# Designing a nanobody against a response regulator

The target is a response regulator from Gammaproteobacteria.

Target sequence: MSKLLFIDDDAFILRAYQRMLRGTAYQGFYLQQPEQLWQQAYLDSVQIALVDQQMPRISGTELLLQLQHDYPAIQRVLISGDLQLALSQQATVLTLHASLTKPCSKVALLDCLQRLSGGLIANT

Starting nanobody, numbered sequentially along the chain: QVQLVESGGGLVRTGGSLRLSCAASGSVSSRSRFKWYRQAPGLQREWIATIIDDDFTSYASSVEGRFTGSRENEETVYLYLNNLEPEDTAVYYCEVFLFPTAEGYWGQGTQVTVSS

All structures and effects described here come from computational predictions of the complex, and none has been measured.

## Step 1: R33K and D53L

Problem: What happens when the starting nanobody receives R33K in CDR1 together with D53L in CDR2?

Solution: The pair is predicted to weaken binding. In the parent, the binder's R33 lies against the target's Q66, hydrogen-bonds to it and forms a salt bridge with D70, while the binder's D53 pairs with the target's R57. Lysine keeps the positive charge but lacks arginine's flat, multi-donor tip, and leucine cannot form a salt bridge. The variant has no reliable placement on the target, and the two effects cannot be separated. Both substitutions are dropped.

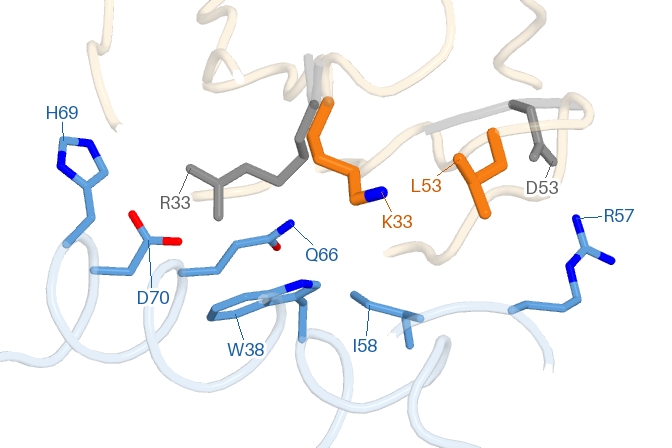
R33K and D53L, with old side chains in gray, new ones in orange and target residues, including R57, Q66 and D70, in blue. In every panel, a dashed line is a polar contact in that particular model; a bond that most other predictions lack is treated as absent in the text.

## Step 2: R31H

Problem: Can histidine stand in for arginine at CDR1 position 31?

Solution: R31H comes out behind in the prediction. The binder's R31 forms a salt bridge with the target's E62, whereas histidine is shorter and mostly uncharged. It is tempting to blame the missing bridge, but the variant's pose is too uncertain to show the cause. The parent stays.

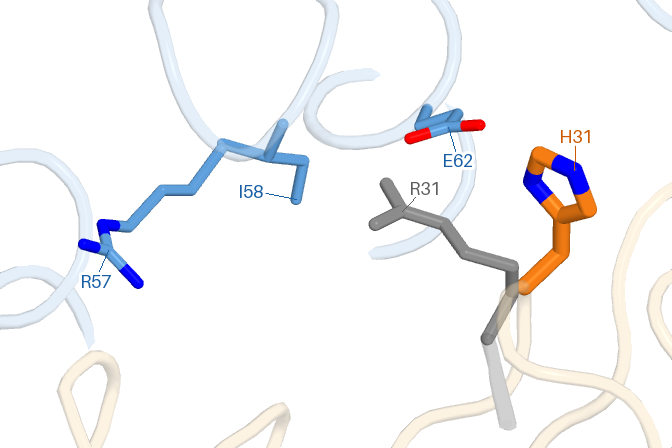
R31H with the target's R57, I58 and E62.

## Step 3: F99W

Problem: How does the design respond to F99W, a larger aromatic side chain in CDR3?

Solution: Predicted binding is reduced. The binder's F99 rests on the target's helical residues E62, L65 and Q66. Even charged and polar residues offer nonpolar stems for a ring to cover. Tryptophan's double ring may fit this surface less well, though the lack of a dependable pose leaves that an inference. F99 is retained.

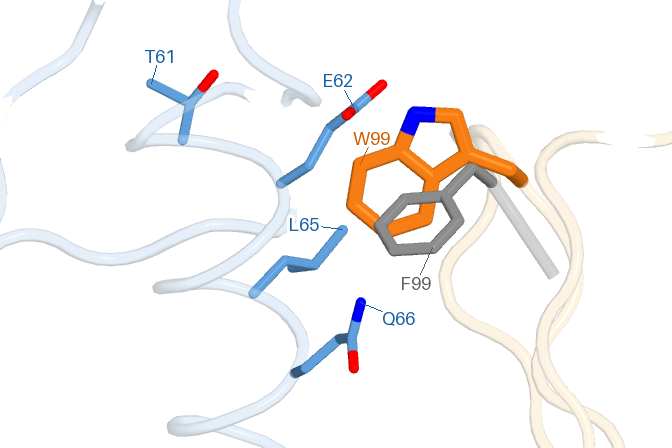
F99W laid onto the parent's pose, with the target's T61, E62, L65 and Q66.

## Step 4: F99T and P100W

Problem: What if F99T and P100W shift the aromatic ring one position along CDR3?

Solution: This combination falls behind the parent in the prediction. Threonine is too small to reproduce F99's coverage of the target's E62, L65 and Q66. The binder's P100 only grazes the target's L65, A91 and V93, and tryptophan there adds bulk while removing proline's backbone restraint. No convincing complex emerges, and either change could be responsible. Neither is kept.

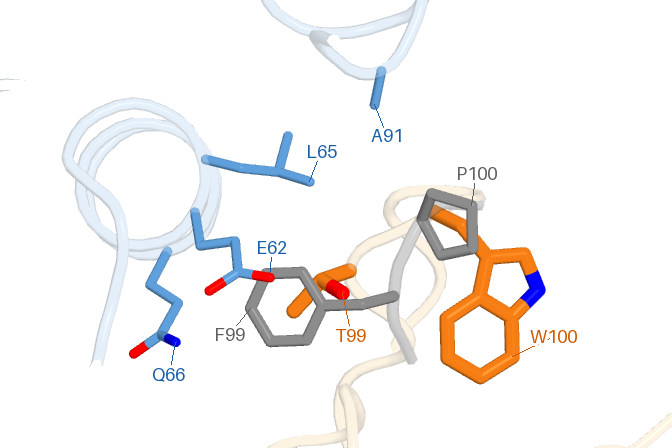
F99T and P100W with the target's E62, L65, Q66 and A91.

## Step 5: R31G

Problem: What is the effect of R31G, which removes this CDR1 side chain altogether?

Solution: Predicted binding is essentially unchanged. The salt bridge to the target's E62 disappears, and glycine makes no lasting contact in its place. The bridge therefore seems dispensable, perhaps because water competes well for exposed charges. This also suggests that the setback in step 2 involves something about histidine itself. With no clear gain, the parent keeps R31.

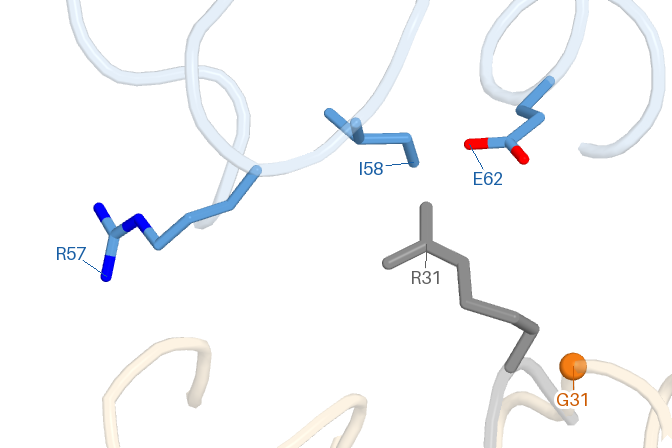
R31G with the target's R57, I58 and E62.

## Step 6: A102F

Problem: How does A102F, from a methyl group to a ring in CDR3, affect the design?

Solution: The substitution is predicted to weaken binding. The binder's A102 already sits against the target's L65. Phenylalanine is chemically a good partner for leucine, but it needs much more room. The variant cannot be positioned with confidence, so crowding is a plausible explanation only. Alanine stays.

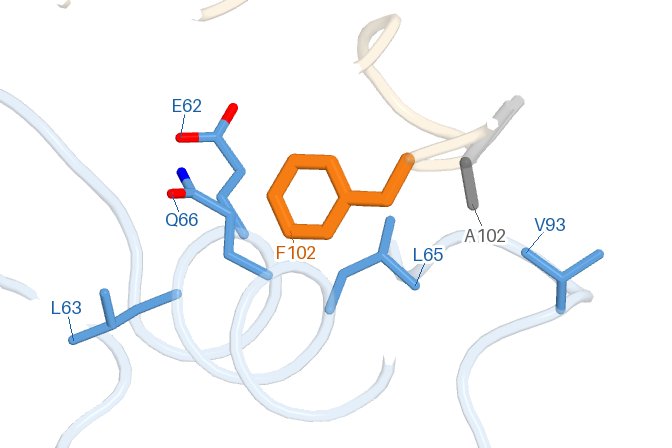
A102F laid onto the parent's pose, with the target's E62, L63, L65, Q66 and V93.

## Step 7: R33H and F99N

Problem: What follows from combining R33H in CDR1 with F99N in CDR3?

Solution: Together they reduce predicted binding. Histidine lacks the reach and dependable charge with which the binder's R33 engages the target's Q66 and D70. Asparagine puts a small polar group where F99 covers the target's E62, L65 and Q66. Both changes thus affect partners of Q66, but the resulting pose is uncertain and the loss cannot be assigned to either. The parent is unchanged.

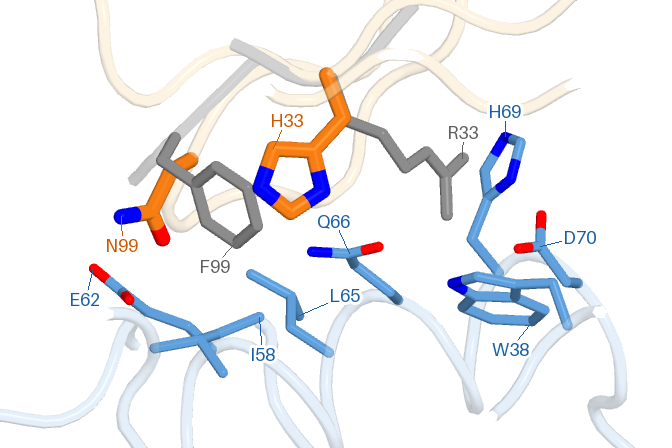
R33H and F99N laid onto the parent's pose, with target residues including E62, L65, Q66 and D70.

## Step 8: F97P

Problem: How does CDR3 respond to F97P?

Solution: The variant comes out behind in the prediction. The binder's F97 spreads over L65, Q66 and H69, which lie along one face of a target helix. Proline offers far less surface and also restricts the backbone at the base of CDR3. Either could explain why no trustworthy binding mode is found. The substitution is discarded.

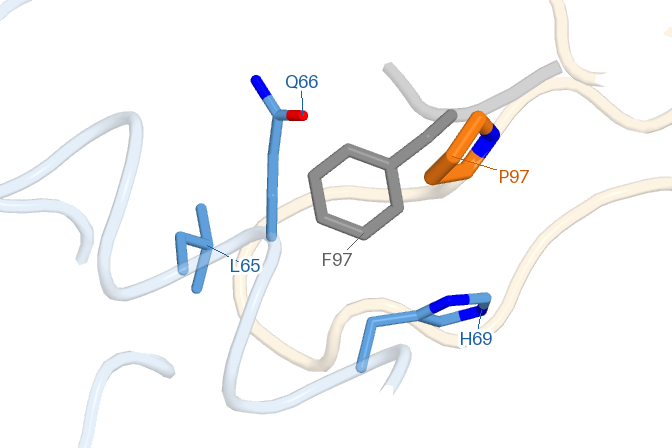
F97P laid onto the parent's pose, with the target's L65, Q66 and H69.

## Step 9: P100E

Problem: What does P100E, which puts an acidic residue in CDR3, do to the design?

Solution: Predicted binding is greatly improved. Proline's faint contacts with the target's L65, A91 and V93 give way to a glutamate with no persistent target contact. Elsewhere, the backbone of the binder's Y59 gains a hydrogen bond to the target's Q39.

The local contacts do not explain so large a gain. A freer loop or a more water-friendly side chain might help the whole nanobody settle, but that is conjecture. The P100E variant becomes the parent.

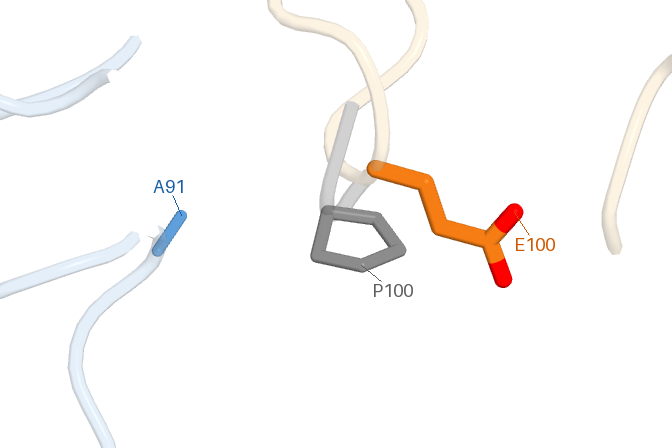
P100E with the target's A91.

## Step 10: D53S

Problem: With E100 in place, what is the effect of D53S in CDR2?

Solution: It is predicted to strengthen binding. In this parent, the binder's D53 no longer holds the salt bridge to the target's R57 seen at the start, and serine has no stable contact either. The contacts therefore leave the gain unexplained, although a small neutral residue may suit the loop better. D53S is carried forward alongside P100E.

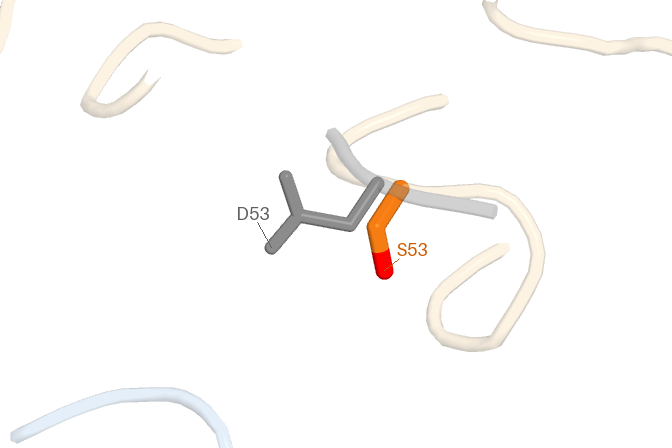
D53S, with no target residue close enough to be drawn.

## Step 11: S58G

Problem: How does the design fare with S58G in CDR2?

Solution: Predicted binding drops sharply. The binder's S58 hydrogen-bonds to the backbone of the target's E35 and nestles against Q39. Glycine has no hydroxyl and merely brushes E35. The loss suggests that this small side chain anchors CDR2 to the target helix, though glycine's flexibility could also contribute. S58 is retained.

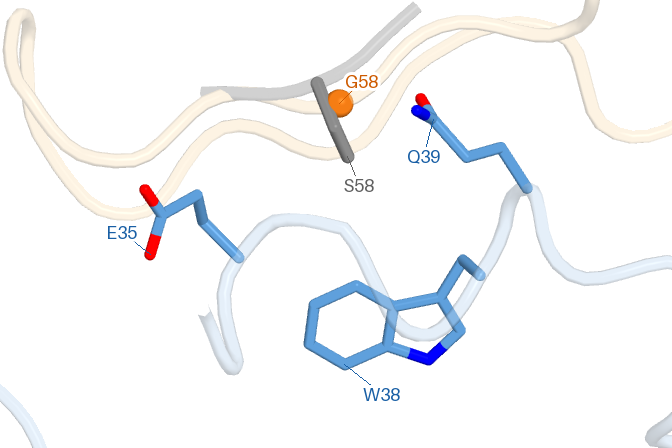
S58G with the target's E35, W38 and Q39.

## Step 12: S53D and S58A

Problem: What happens when S53D restores the original aspartate and S58A is made alongside it?

Solution: The pair comes out far behind in the prediction. Alanine cannot make serine's hydrogen bond to the backbone of the target's E35, and it has only slight contact with E35 and Q39. The binder's D53 just skims the target's R57. A new hydrogen bond from the binder's R31 to the backbone of that same arginine does not compensate.

The result fits a need for the hydroxyl at position 58, but reversing step 10 probably costs something too. Both serines stay.

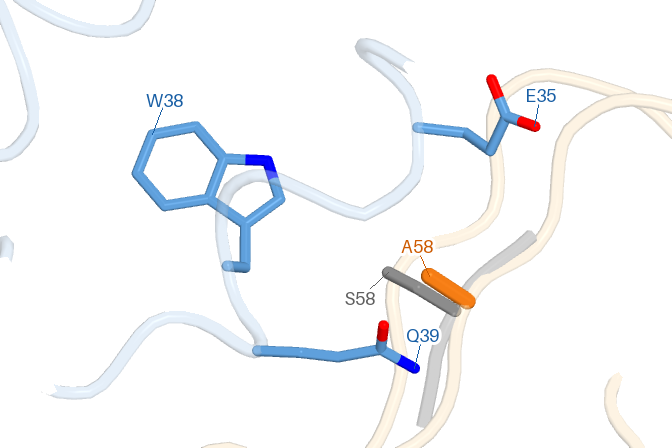
S58A with the target's E35, W38 and Q39.

## Step 13: G104A

Problem: What does G104A, an added methyl group near the end of CDR3, change?

Solution: Predicted binding is improved. Glycine and alanine alike have only glancing contact with the target's H69. The difference appears nearby, where the binder's A102 regains the packing against the target's L65 that it had in the starting design. Alanine restricts the backbone more than glycine does, so it may steady the loop against the helix. G104A joins the parent.

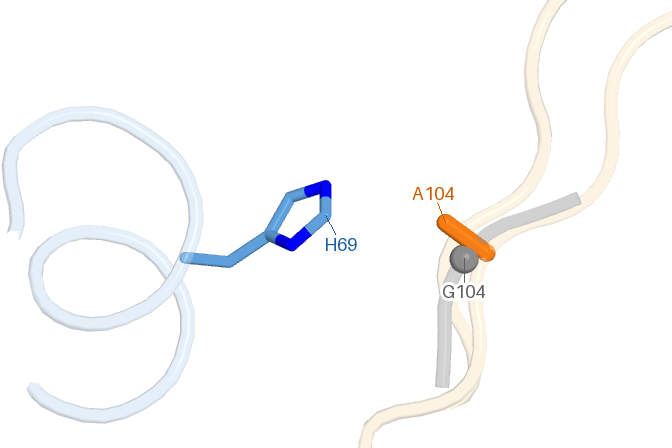
G104A with the target's H69.

## Step 14: T50M and T57R

Problem: How do T50M and T57R, both in the binder's CDR2, perform together?

Solution: The pair comes out ahead in the prediction. The binder's T50 lies against the target's W38, and the longer, flexible methionine keeps that contact while extending to E35. Binder position 57 only grazes the target's E35, as threonine or as arginine, so no salt bridge appears despite the opposite charges. Meanwhile, the binder's F56 loses a contact it had in the parent with the target's W38.

Methionine's wider packing is the more visible change, but neither substitution is tested alone. Both are carried forward.

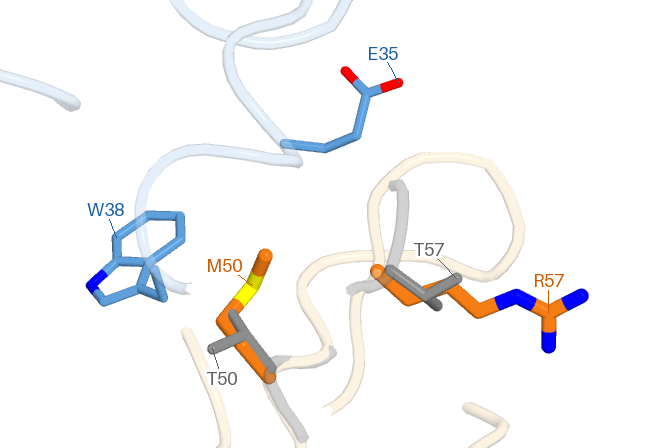
T50M and T57R with the target's E35 and W38.

## Step 15: F56Q

Problem: What is the result of F56Q, from an aromatic to a polar side chain in CDR2?

Solution: The substitution is predicted to weaken binding severely. The binder's F56 spans the target's helical P34 and E35 and its loop residues R57 and I58. Glutamine keeps only the contact with the target's R57. A broad nonpolar ring seems necessary to cover the proline and isoleucine and link these two parts of the site. F56 stays.

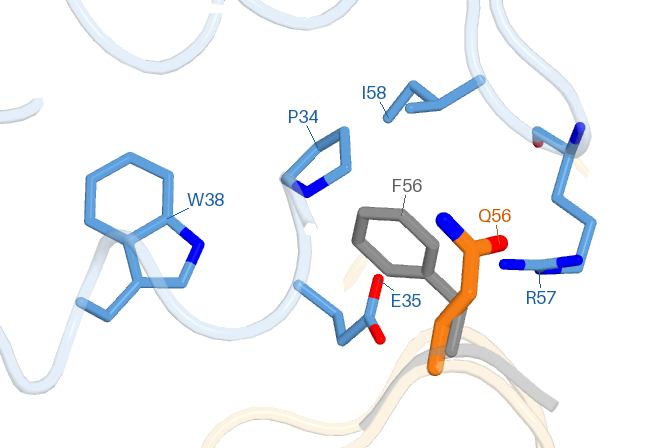
F56Q with the target's P34, E35, W38, R57 and I58.

## Step 16: F97R

Problem: How does F97R, which brings a positive charge into CDR3, compare with the parent?

Solution: Predicted binding is greatly reduced. Arginine might seem a partner for the target's nearby D70, but it replaces the ring that covers L65, Q66 and H69, and the variant has no credible pose. Together with step 8, this suggests that the patch prefers a broad nonpolar face, which neither proline nor arginine supplies. The substitution is rejected.

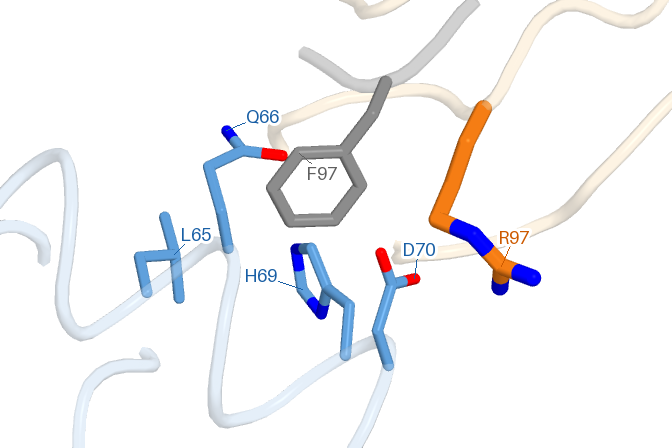
F97R with the target's L65, Q66, H69 and D70.

## The final design

The best design is the one from step 14, carrying T50M, D53S, T57R, P100E and G104A. It comes out far ahead of the start in the prediction, and its interface is modelled with confidence.

Final sequence: QVQLVESGGGLVRTGGSLRLSCAASGSVSSRSRFKWYRQAPGLQREWIAMIISDDFRSYASSVEGRFTGSRENEETVYLYLNNLEPEDTAVYYCEVFLFETAEAYWGQGTQVTVSS

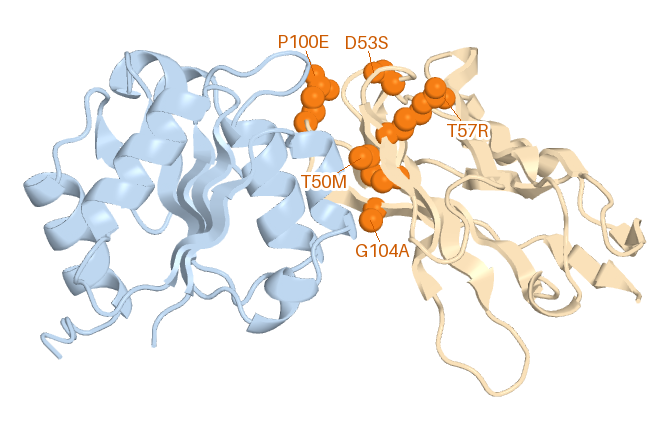
The whole final complex, with the target in pale blue, the binder in pale orange and side chains that differ from the start as orange spheres.

## What this target wants from a binder

On the target helix bearing E62, L65, Q66, H69 and D70, the predictions favor phenylalanines at binder positions 97 and 99, with a small alanine at 102. Polar contacts surround them: the binder's R33 and K35 pair with D70, and its E95 hydrogen-bonds to H69. R33 seems worth keeping, although it is never changed alone, while the binder's R31 salt bridge appears optional.

Around the target's P34, E35, W38 and Q39, the predictions favor the binder's F56 ring, which also reaches the target's R57 and I58, and the hydroxyl of the binder's S58. The binder's framework residue W47 covers W38 and Q39, and its M50, favored in combination with T57R, adds packing on E35 and W38.

At binder positions with little direct contact, the predictions favor E100, S53 and A104, possibly through effects on the loops. They argue against extra bulk at 99 or 102, histidine at 31, removing the hydroxyl at 58, and trading the rings at 56 or 97 for polar or charged side chains.